The surface we are looking at is made of short helices, the edges of strands and the loops between them, with hydrophobic side chains lying among charged ones. It belongs to a transposase zinc-ribbon domain-containing protein from Desulfovibrionaceae, and the binder covering it is a nanobody of 124 residues.

Here is the target: MWGSSSWKRSAQTTIPCKECKKPLTVKRSCQHVYMECSHCGKKSDIAAYLREMDDALEAFMEGVYCDRV

And here is the starting nanobody: QVQLQESGGGLVQPGGSLRLSCAASGFTLKDYIMSWVRQAPGEGREWVSDIMAPRSLRFYADSVKGRFTIARDNVKNTLYLLMDSLKSDDTAVYYCARIEEFSFPGATDRYAHWGQGTQVTVSS

Predicted structure:
Amino acid sequence: MWGSSSWKRSAQTTIPCKECKKPLTVKRSCQHVYMECSHCGKKSDIAAYLREMDDALEAFMEGVYCDRV
Amino acid sequence: QVQLQESGGGLVQPGGSLRLSCAASGFTLKDYIMSWVRQAPGEGREWVSDIMAPRSLRFYADSVKGRFTIARDNVKNTLYLLMDSLKSDDTAVYYCARIEEFSFPGATDRYAHWGQGTQVTVSS
């Protein structure tokens, strides 16, 4: 039970990349959470997508904070 | 220009309640991740709570879960921290902050804009 959300390092969202319109992936590293377009390779902070937030990004962020205890 | 002004602090007995306010100007609260952070004398800053607009996702440090509630009034462009069941360990200056880039609460540049702070003192 513990650790399943802490091991999740990415999730597919429905949020479209501004350039290619492909859905962005949200990812986390040790210190950062960001949106990445796998086609374009662009990375952006999740703060740039707060208005476009979908259920997938919401669930991902809940996992990020849950792992912080 | 971006400004944040905290208010509502004071002296309270253990078990008491306070509501802190953070009036924002120069930007719209709902477009940003907003945070409450506190700093006790001689200590580093401690993250208290985040709210993420527009879905109003709310997150709390374990030390305050179940006792504090972060809230936002988009009409007044004001952030709130509702504090219940206060303890002596909650004594600190409380700041609201606007977050430019998401990073974990310990990151150095997480908080780009701060208010002046409001003192909360819980006498034991």
């Amino acid at each position: 039970m513990w650790g399943s959300s802490s091991w999740k390092r990415s999730a597919q969202t429905t949020i479209p990349c501004k350039e290619c319109k492909k859905p962005l992936t949200v990812k986390r590293s040790c210190q950062h959470v960001y949106m990445e377009c796998s086609h374009c390779g662009k990375k952006s902070d999740i703060a740039a997508y707060l208005r476009e937030m979908d259920d997938a990004l919401e669930a991902f962020m809940e996992g990020v904070y849950c792992d912080r205890v | 220009q971006v400004q944040l002004q905290e208010s509502g602090g004071g002296l309270v007995q253990p078990g008491g309640s306070l509501r802190l306010s953070c009036a924002a100007s120069g930007f719209t609260l709902k477009d940003y991740i907003m945070s409450w952070v506190r700093q006790a004398p001689g200590e580093g800053r401690e993250w208290v709570s985040d709210i993420m607009a527009p879905r109003s996702l709310r997150f709390y440090a374990d030390s305050v879960k179940g006792r504090f509630t972060i809230a936002r009034d988009n009409v007044k462009n004001t952030l709130y921290l509702l504090m219940d069941s206060l303890k002596s360990d909650d004594t600190a200056v409380y700041y609201c902050a606007r977050i430019e880039e998401f990073s974990f609460p310990g990151a150095t540049d997480r908080y780009a804009h701060w208010g002046q702070g409001t003192q909360v003192t819980v006498s034991s």

Every structure and binding outcome here is computed, and none is measured. Numbering runs sequentially along each chain, without an antibody scheme. Each variant is made from the best design so far, which we call the current lead, and is compared with it.

We begin in CDR1 with K30S, where the lysine sits near another positive charge, the target's R51. The mutation likely leaves the binder neither tighter nor looser. The serine has no steady contact with the target, so any repulsion it relieves seems minor. We keep the starting design.

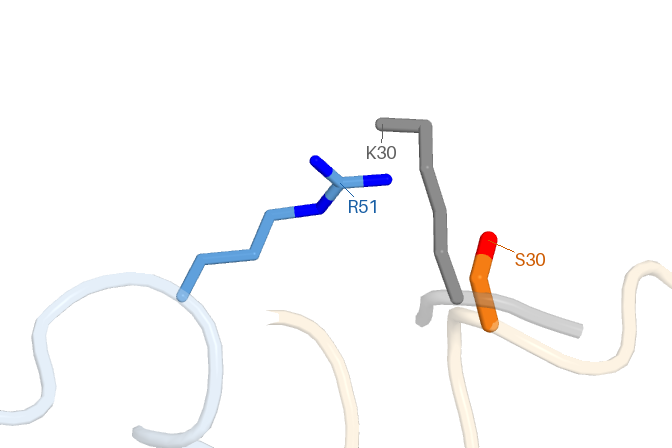
K30S beside target R51, with the old side chain in gray, the new one in orange and the target in blue. Each close-up shows one of several predicted models, with close polar atoms joined by dashes; the discussion ignores those that don't recur across predictions.

In CDR3, P105A replaces a proline resting against the target's R68. The predicted outcome is a wash. Alanine only grazes R68, while the binder's D50 gains a salt bridge to that arginine and the binder's R110 loses its hydrogen bond to target Y65. These changes may offset each other, and proline stays.

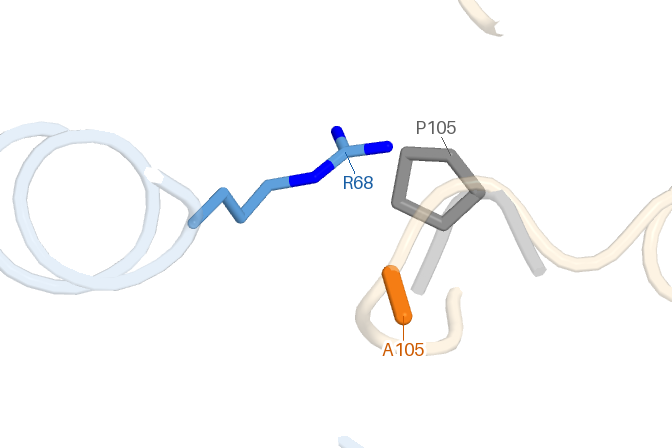
P105A beside target R68.

L57M takes us to CDR2, where the leucine lies against the target's M53 and E58. For modelled binding, the mutation is inconsequential. Methionine keeps both contacts and reaches target E62, though the binder's F59 loses touch with target M61. One fairly long side chain apparently stands in for another, and the lead is unchanged.

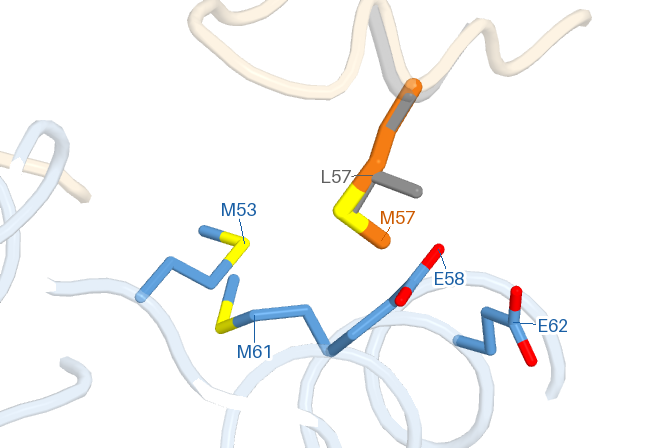
L57M with target M53, E58, M61 and E62.

Now consider F102D in CDR3. The phenylalanine nestles among the target's V33, I46, M61, V64 and Y65, and makes a backbone hydrogen bond to target D45. The mutation probably impairs binding severely. The variant cannot be placed reliably on the target, so we have no new contacts to read. Presumably a small, charged side chain neither fills this hydrophobic pocket nor tolerates burial there. We keep phenylalanine.

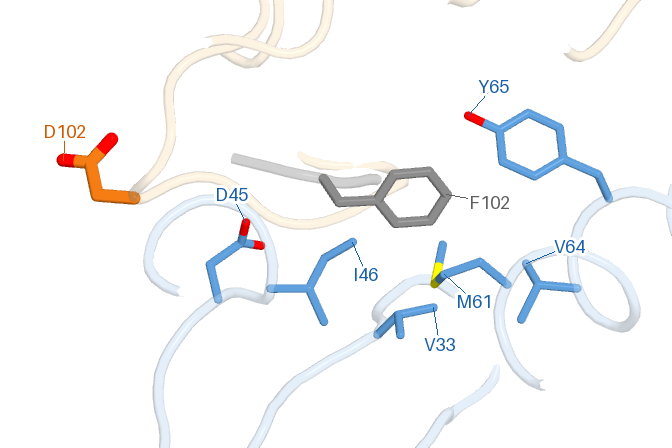
F102D laid onto the lead's pose, with target V33, D45, I46, M61, V64 and Y65.

D50F changes a CDR2 aspartate that both touches the target's Y65 and hydrogen bonds to it. Swapped into the current lead, it is predicted to weaken binding greatly. No trustworthy pose emerges. A phenyl ring cannot make that hydrogen bond, and its bulk may also crowd the tyrosine, so aspartate stays.

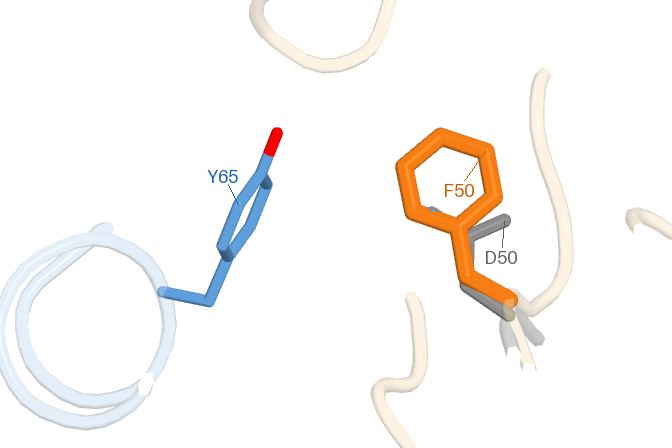
D50F beside target Y65.

Back in CDR1, D31N alters an aspartate that forms a salt bridge with the target's R51. Predicted affinity stays at the level of the current lead. Asparagine hydrogen bonds to the same arginine, which suggests that a neutral polar partner is enough. The mutation is not carried forward.

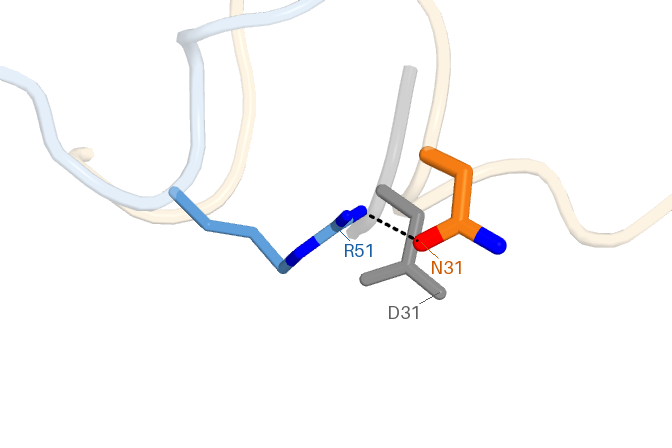
D31N beside target R51.

F59M replaces a CDR2 ring that lies across the target's M61, E62 and Y65. It likely makes the nanobody a looser binder. The variant's position on the target is uncertain, but a flexible methionine plausibly covers this helical face less well than a flat ring does. The lead keeps F59.

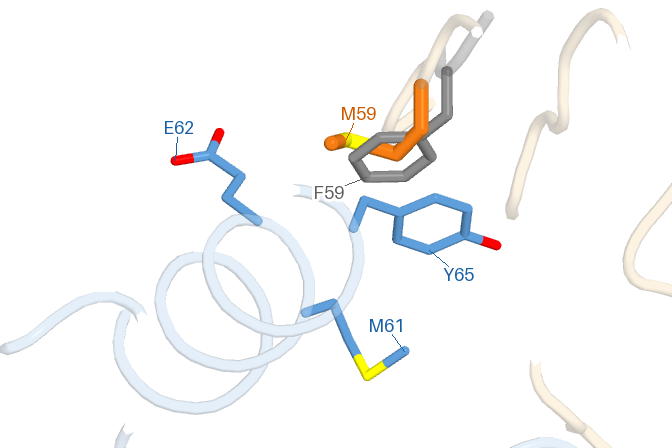
F59M with target M61, E62 and Y65.

E100D shortens a CDR3 glutamate that only brushes the target's D45 and A47. The computed outcome is a gain. Aspartate makes the same faint contacts. Elsewhere, binder K30 is no longer close to target R51, nor is the charge of binder E101 close to that of target D45, and binder R110 loses its hydrogen bond to target Y65. The loop may settle more favorably, but the contacts offer no firm explanation. This variant becomes the current lead.

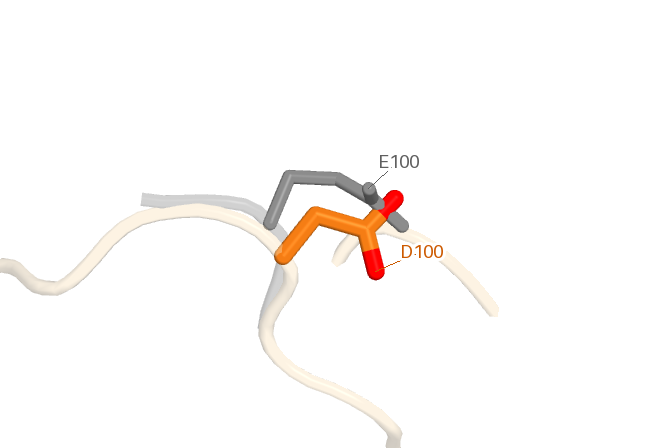
E100D, with no target residue near enough to be drawn.

Next door, E101H replaces a glutamate that leans on the target's D45. For predicted binding, the change is immaterial. Histidine forms a hydrogen bond to D45, which looks attractive, but may merely replace bonds those groups would make with water. We stay with glutamate.

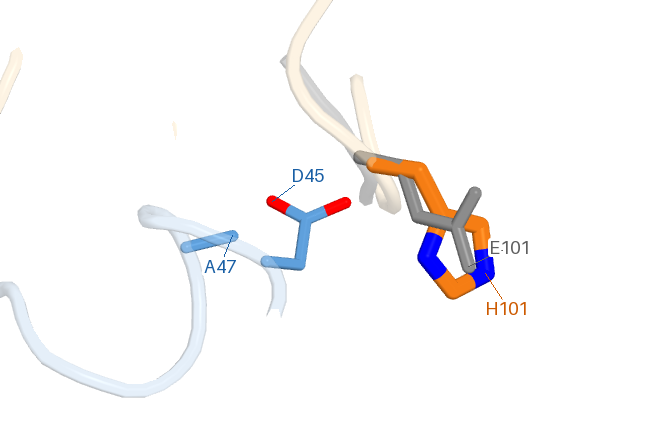
E101H with target D45 and A47.

F59N returns to the ring spanning the target's M61, E62 and Y65. It probably damages binding badly, and no dependable pose is found. Asparagine is small and polar, and since methionine was predicted to cost less, the position seems to want a broad hydrophobic surface. Phenylalanine remains.

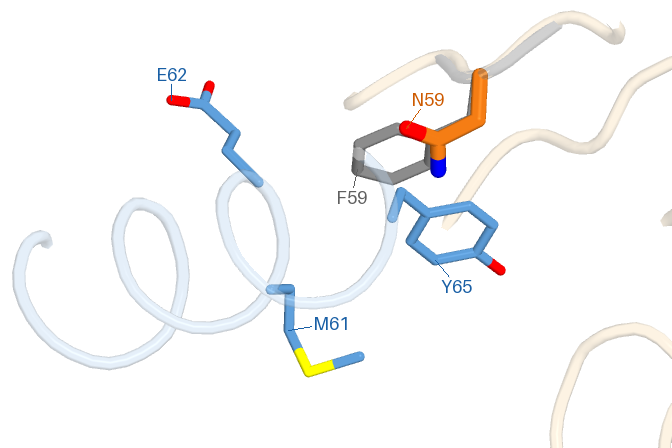
F59N laid onto the lead's pose, with target M61, E62 and Y65.

In CDR3, F104Q changes a phenylalanine that contacts the target's C30, Q31, V64 and R68. Introduced into the current lead, it sharply impairs modelled binding. We cannot say where the variant sits, but glutamine probably lacks the flat, nonpolar face needed to lie against the valine and the arginine. The lead keeps its ring.

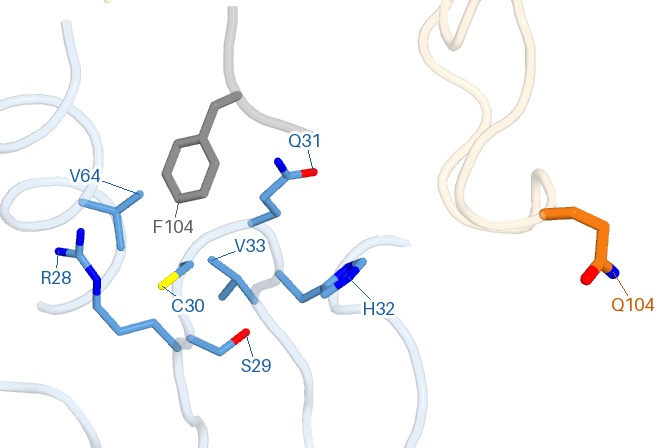
F104Q laid onto the lead's pose, with target R28 through V33 and V64.

A53G removes the methyl group from a CDR2 alanine that just skims the target's L50. Against the current lead, it raises predicted affinity. Glycine lightly touches target L50 and M53. The binder's M52 now meets target M53, and the binder's R110 regains its hydrogen bond to target Y65. Meanwhile, binder P54 leaves target L50, and binder R55 gives up its packing and hydrogen bond with target M53. Glycine's small size or backbone freedom may let the loop reseat itself. The lead now carries both E100D and A53G.

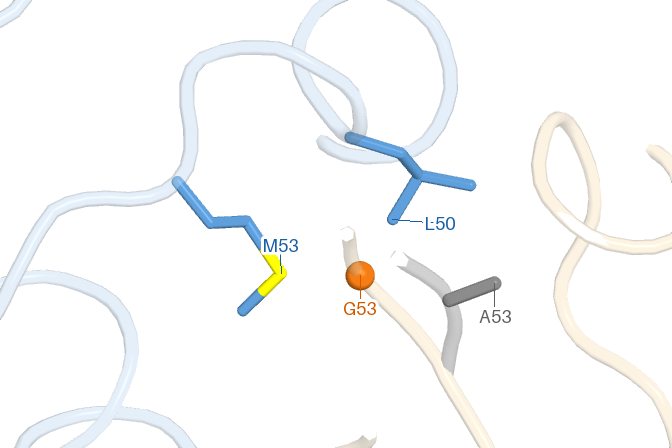
A53G with target L50 and M53.

L57T changes a leucine that, in this lead, rests on the target's E58 and E62. The result is likely a looser binder. Threonine touches E58 and hydrogen bonds to it but no longer reaches E62, and the bond from binder R110 to target Y65 disappears. A short side chain that branches near the backbone may cover too little of the helix. We keep leucine.

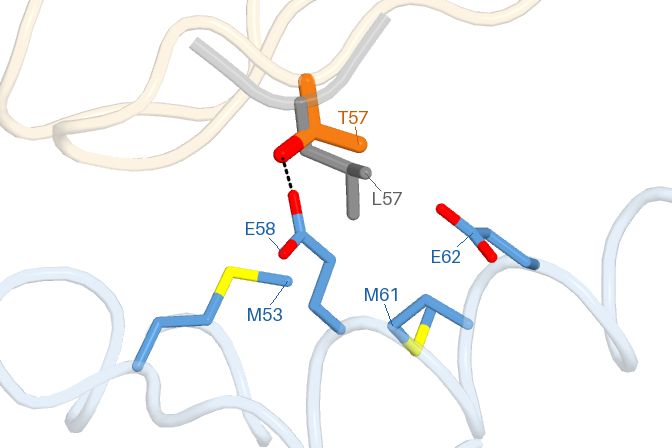
L57T with target M53, E58, M61 and E62.

L57Q puts glutamine in place of the same leucine, against target E58 and E62. The predicted outcome is a draw. Glutamine lies against E58, hydrogen bonds to its backbone and also bonds to E62. Taken with methionine and threonine, this suggests that reach matters more here than hydrophobicity. The lead is unchanged.

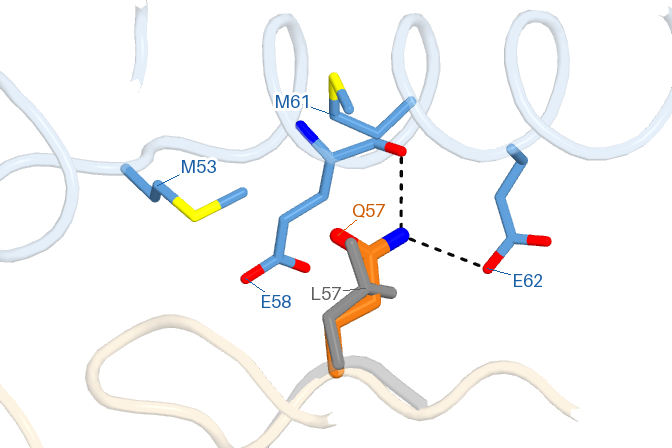
L57Q with target M53, E58, M61 and E62.

F102L revisits the ring enclosed by the target's V33, I46, M61, V64 and Y65. For computed binding, it is harmful. Leucine holds on to V33, I46, M61 and the backbone hydrogen bond to target D45, but loses V64 and Y65. Although binder F104 picks up target C30, the pocket is probably underfilled, and phenylalanine stays.

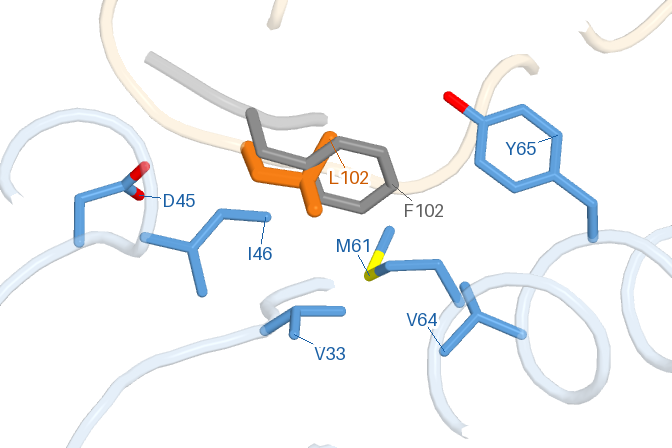
F102L with target V33, D45, I46, M61, V64 and Y65.

G53S adds a side chain where the binder's glycine grazes target L50 and M53. It probably impairs binding by a wide margin. Serine brushes only L50. Binder M52 loses target M53, while binder R55 returns to target M53 and D54, partly restoring the earlier arrangement. Since glycine also outranks alanine, this turn seems to favor having no side chain, though the contacts hardly explain so large a loss. We retain glycine.

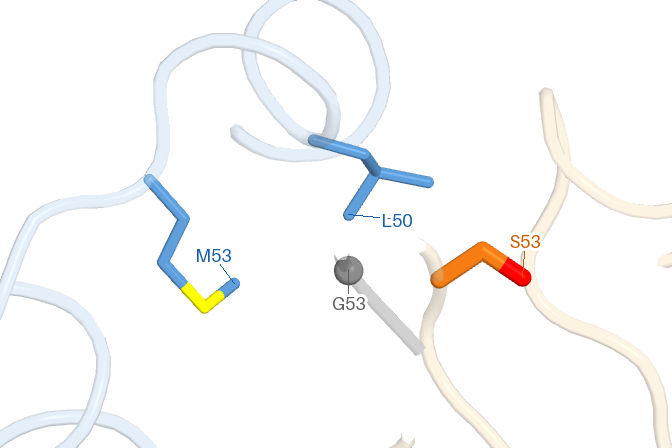
G53S with target L50 and M53.

With F102I, isoleucine replaces the ring among target V33, I46, M61, V64 and Y65. Expected affinity falls far below that of the current lead. Isoleucine touches target V33, D45 and I46 and keeps the backbone hydrogen bond, but misses M61, V64 and Y65. Binder E101 shifts from target D45 to H32, and binder F104 trades target R68 for C30. Hydrophobicity alone appears insufficient without the shape to span the pocket, so F102 remains.

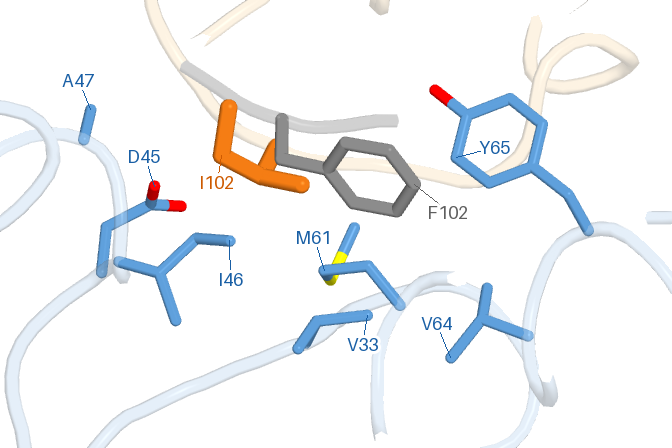
F102I with target V33, D45, I46, A47, M61, V64 and Y65.

D31N comes up again, now in the lead with two mutations, where the aspartate still forms its salt bridge with target R51. The binder is likely no tighter and no looser. This time asparagine only skims target L50 and R51, so the salt bridge seems to contribute little. Aspartate stays.

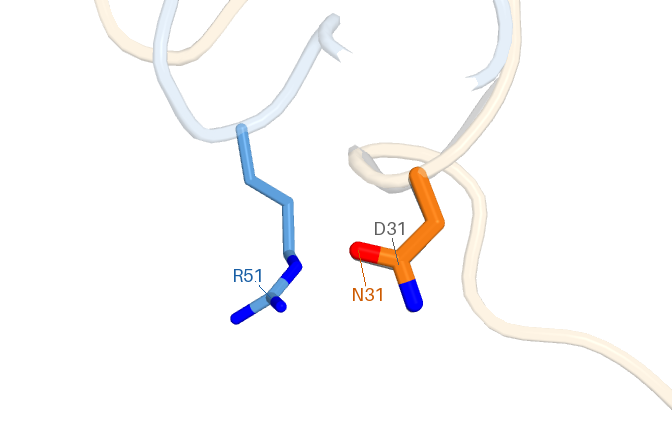
D31N beside target R51.

The best design overall is therefore the starting nanobody with E100D and A53G. It is predicted to bind far better than the start, with moderate confidence in the modelled interface.

Its sequence is: QVQLQESGGGLVQPGGSLRLSCAASGFTLKDYIMSWVRQAPGEGREWVSDIMGPRSLRFYADSVKGRFTIARDNVKNTLYLLMDSLKSDDTAVYYCARIDEFSFPGATDRYAHWGQGTQVTVSS

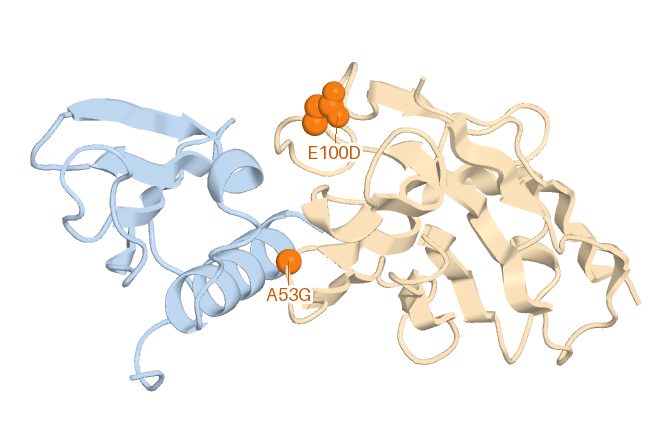
The whole final complex, with the target in pale blue, the binder in pale orange and the changes E100D and A53G as orange spheres.

So what does this target want from a binder? The predictions favor aromatic rings around its helical residues M61, V64 and Y65: the binder's F102 spanning the hydrophobic pocket, F59 lying along the helix, and F104 against target V64 and R68. They favor a small hydrogen-bonding partner for target Y65, as binder D50 provides. In the binder's loops they prefer glycine at 53 and aspartate over glutamate at 100, although neither makes much contact, and at 57 they prefer the reach of leucine, methionine or glutamine. Binder positions 30, 31, 101 and 105 tolerate the substitutions tried. What the predictions advise against is replacing those rings with aliphatic or polar side chains, putting a bulky ring at binder position 50, shortening 57 or adding a side chain at 53.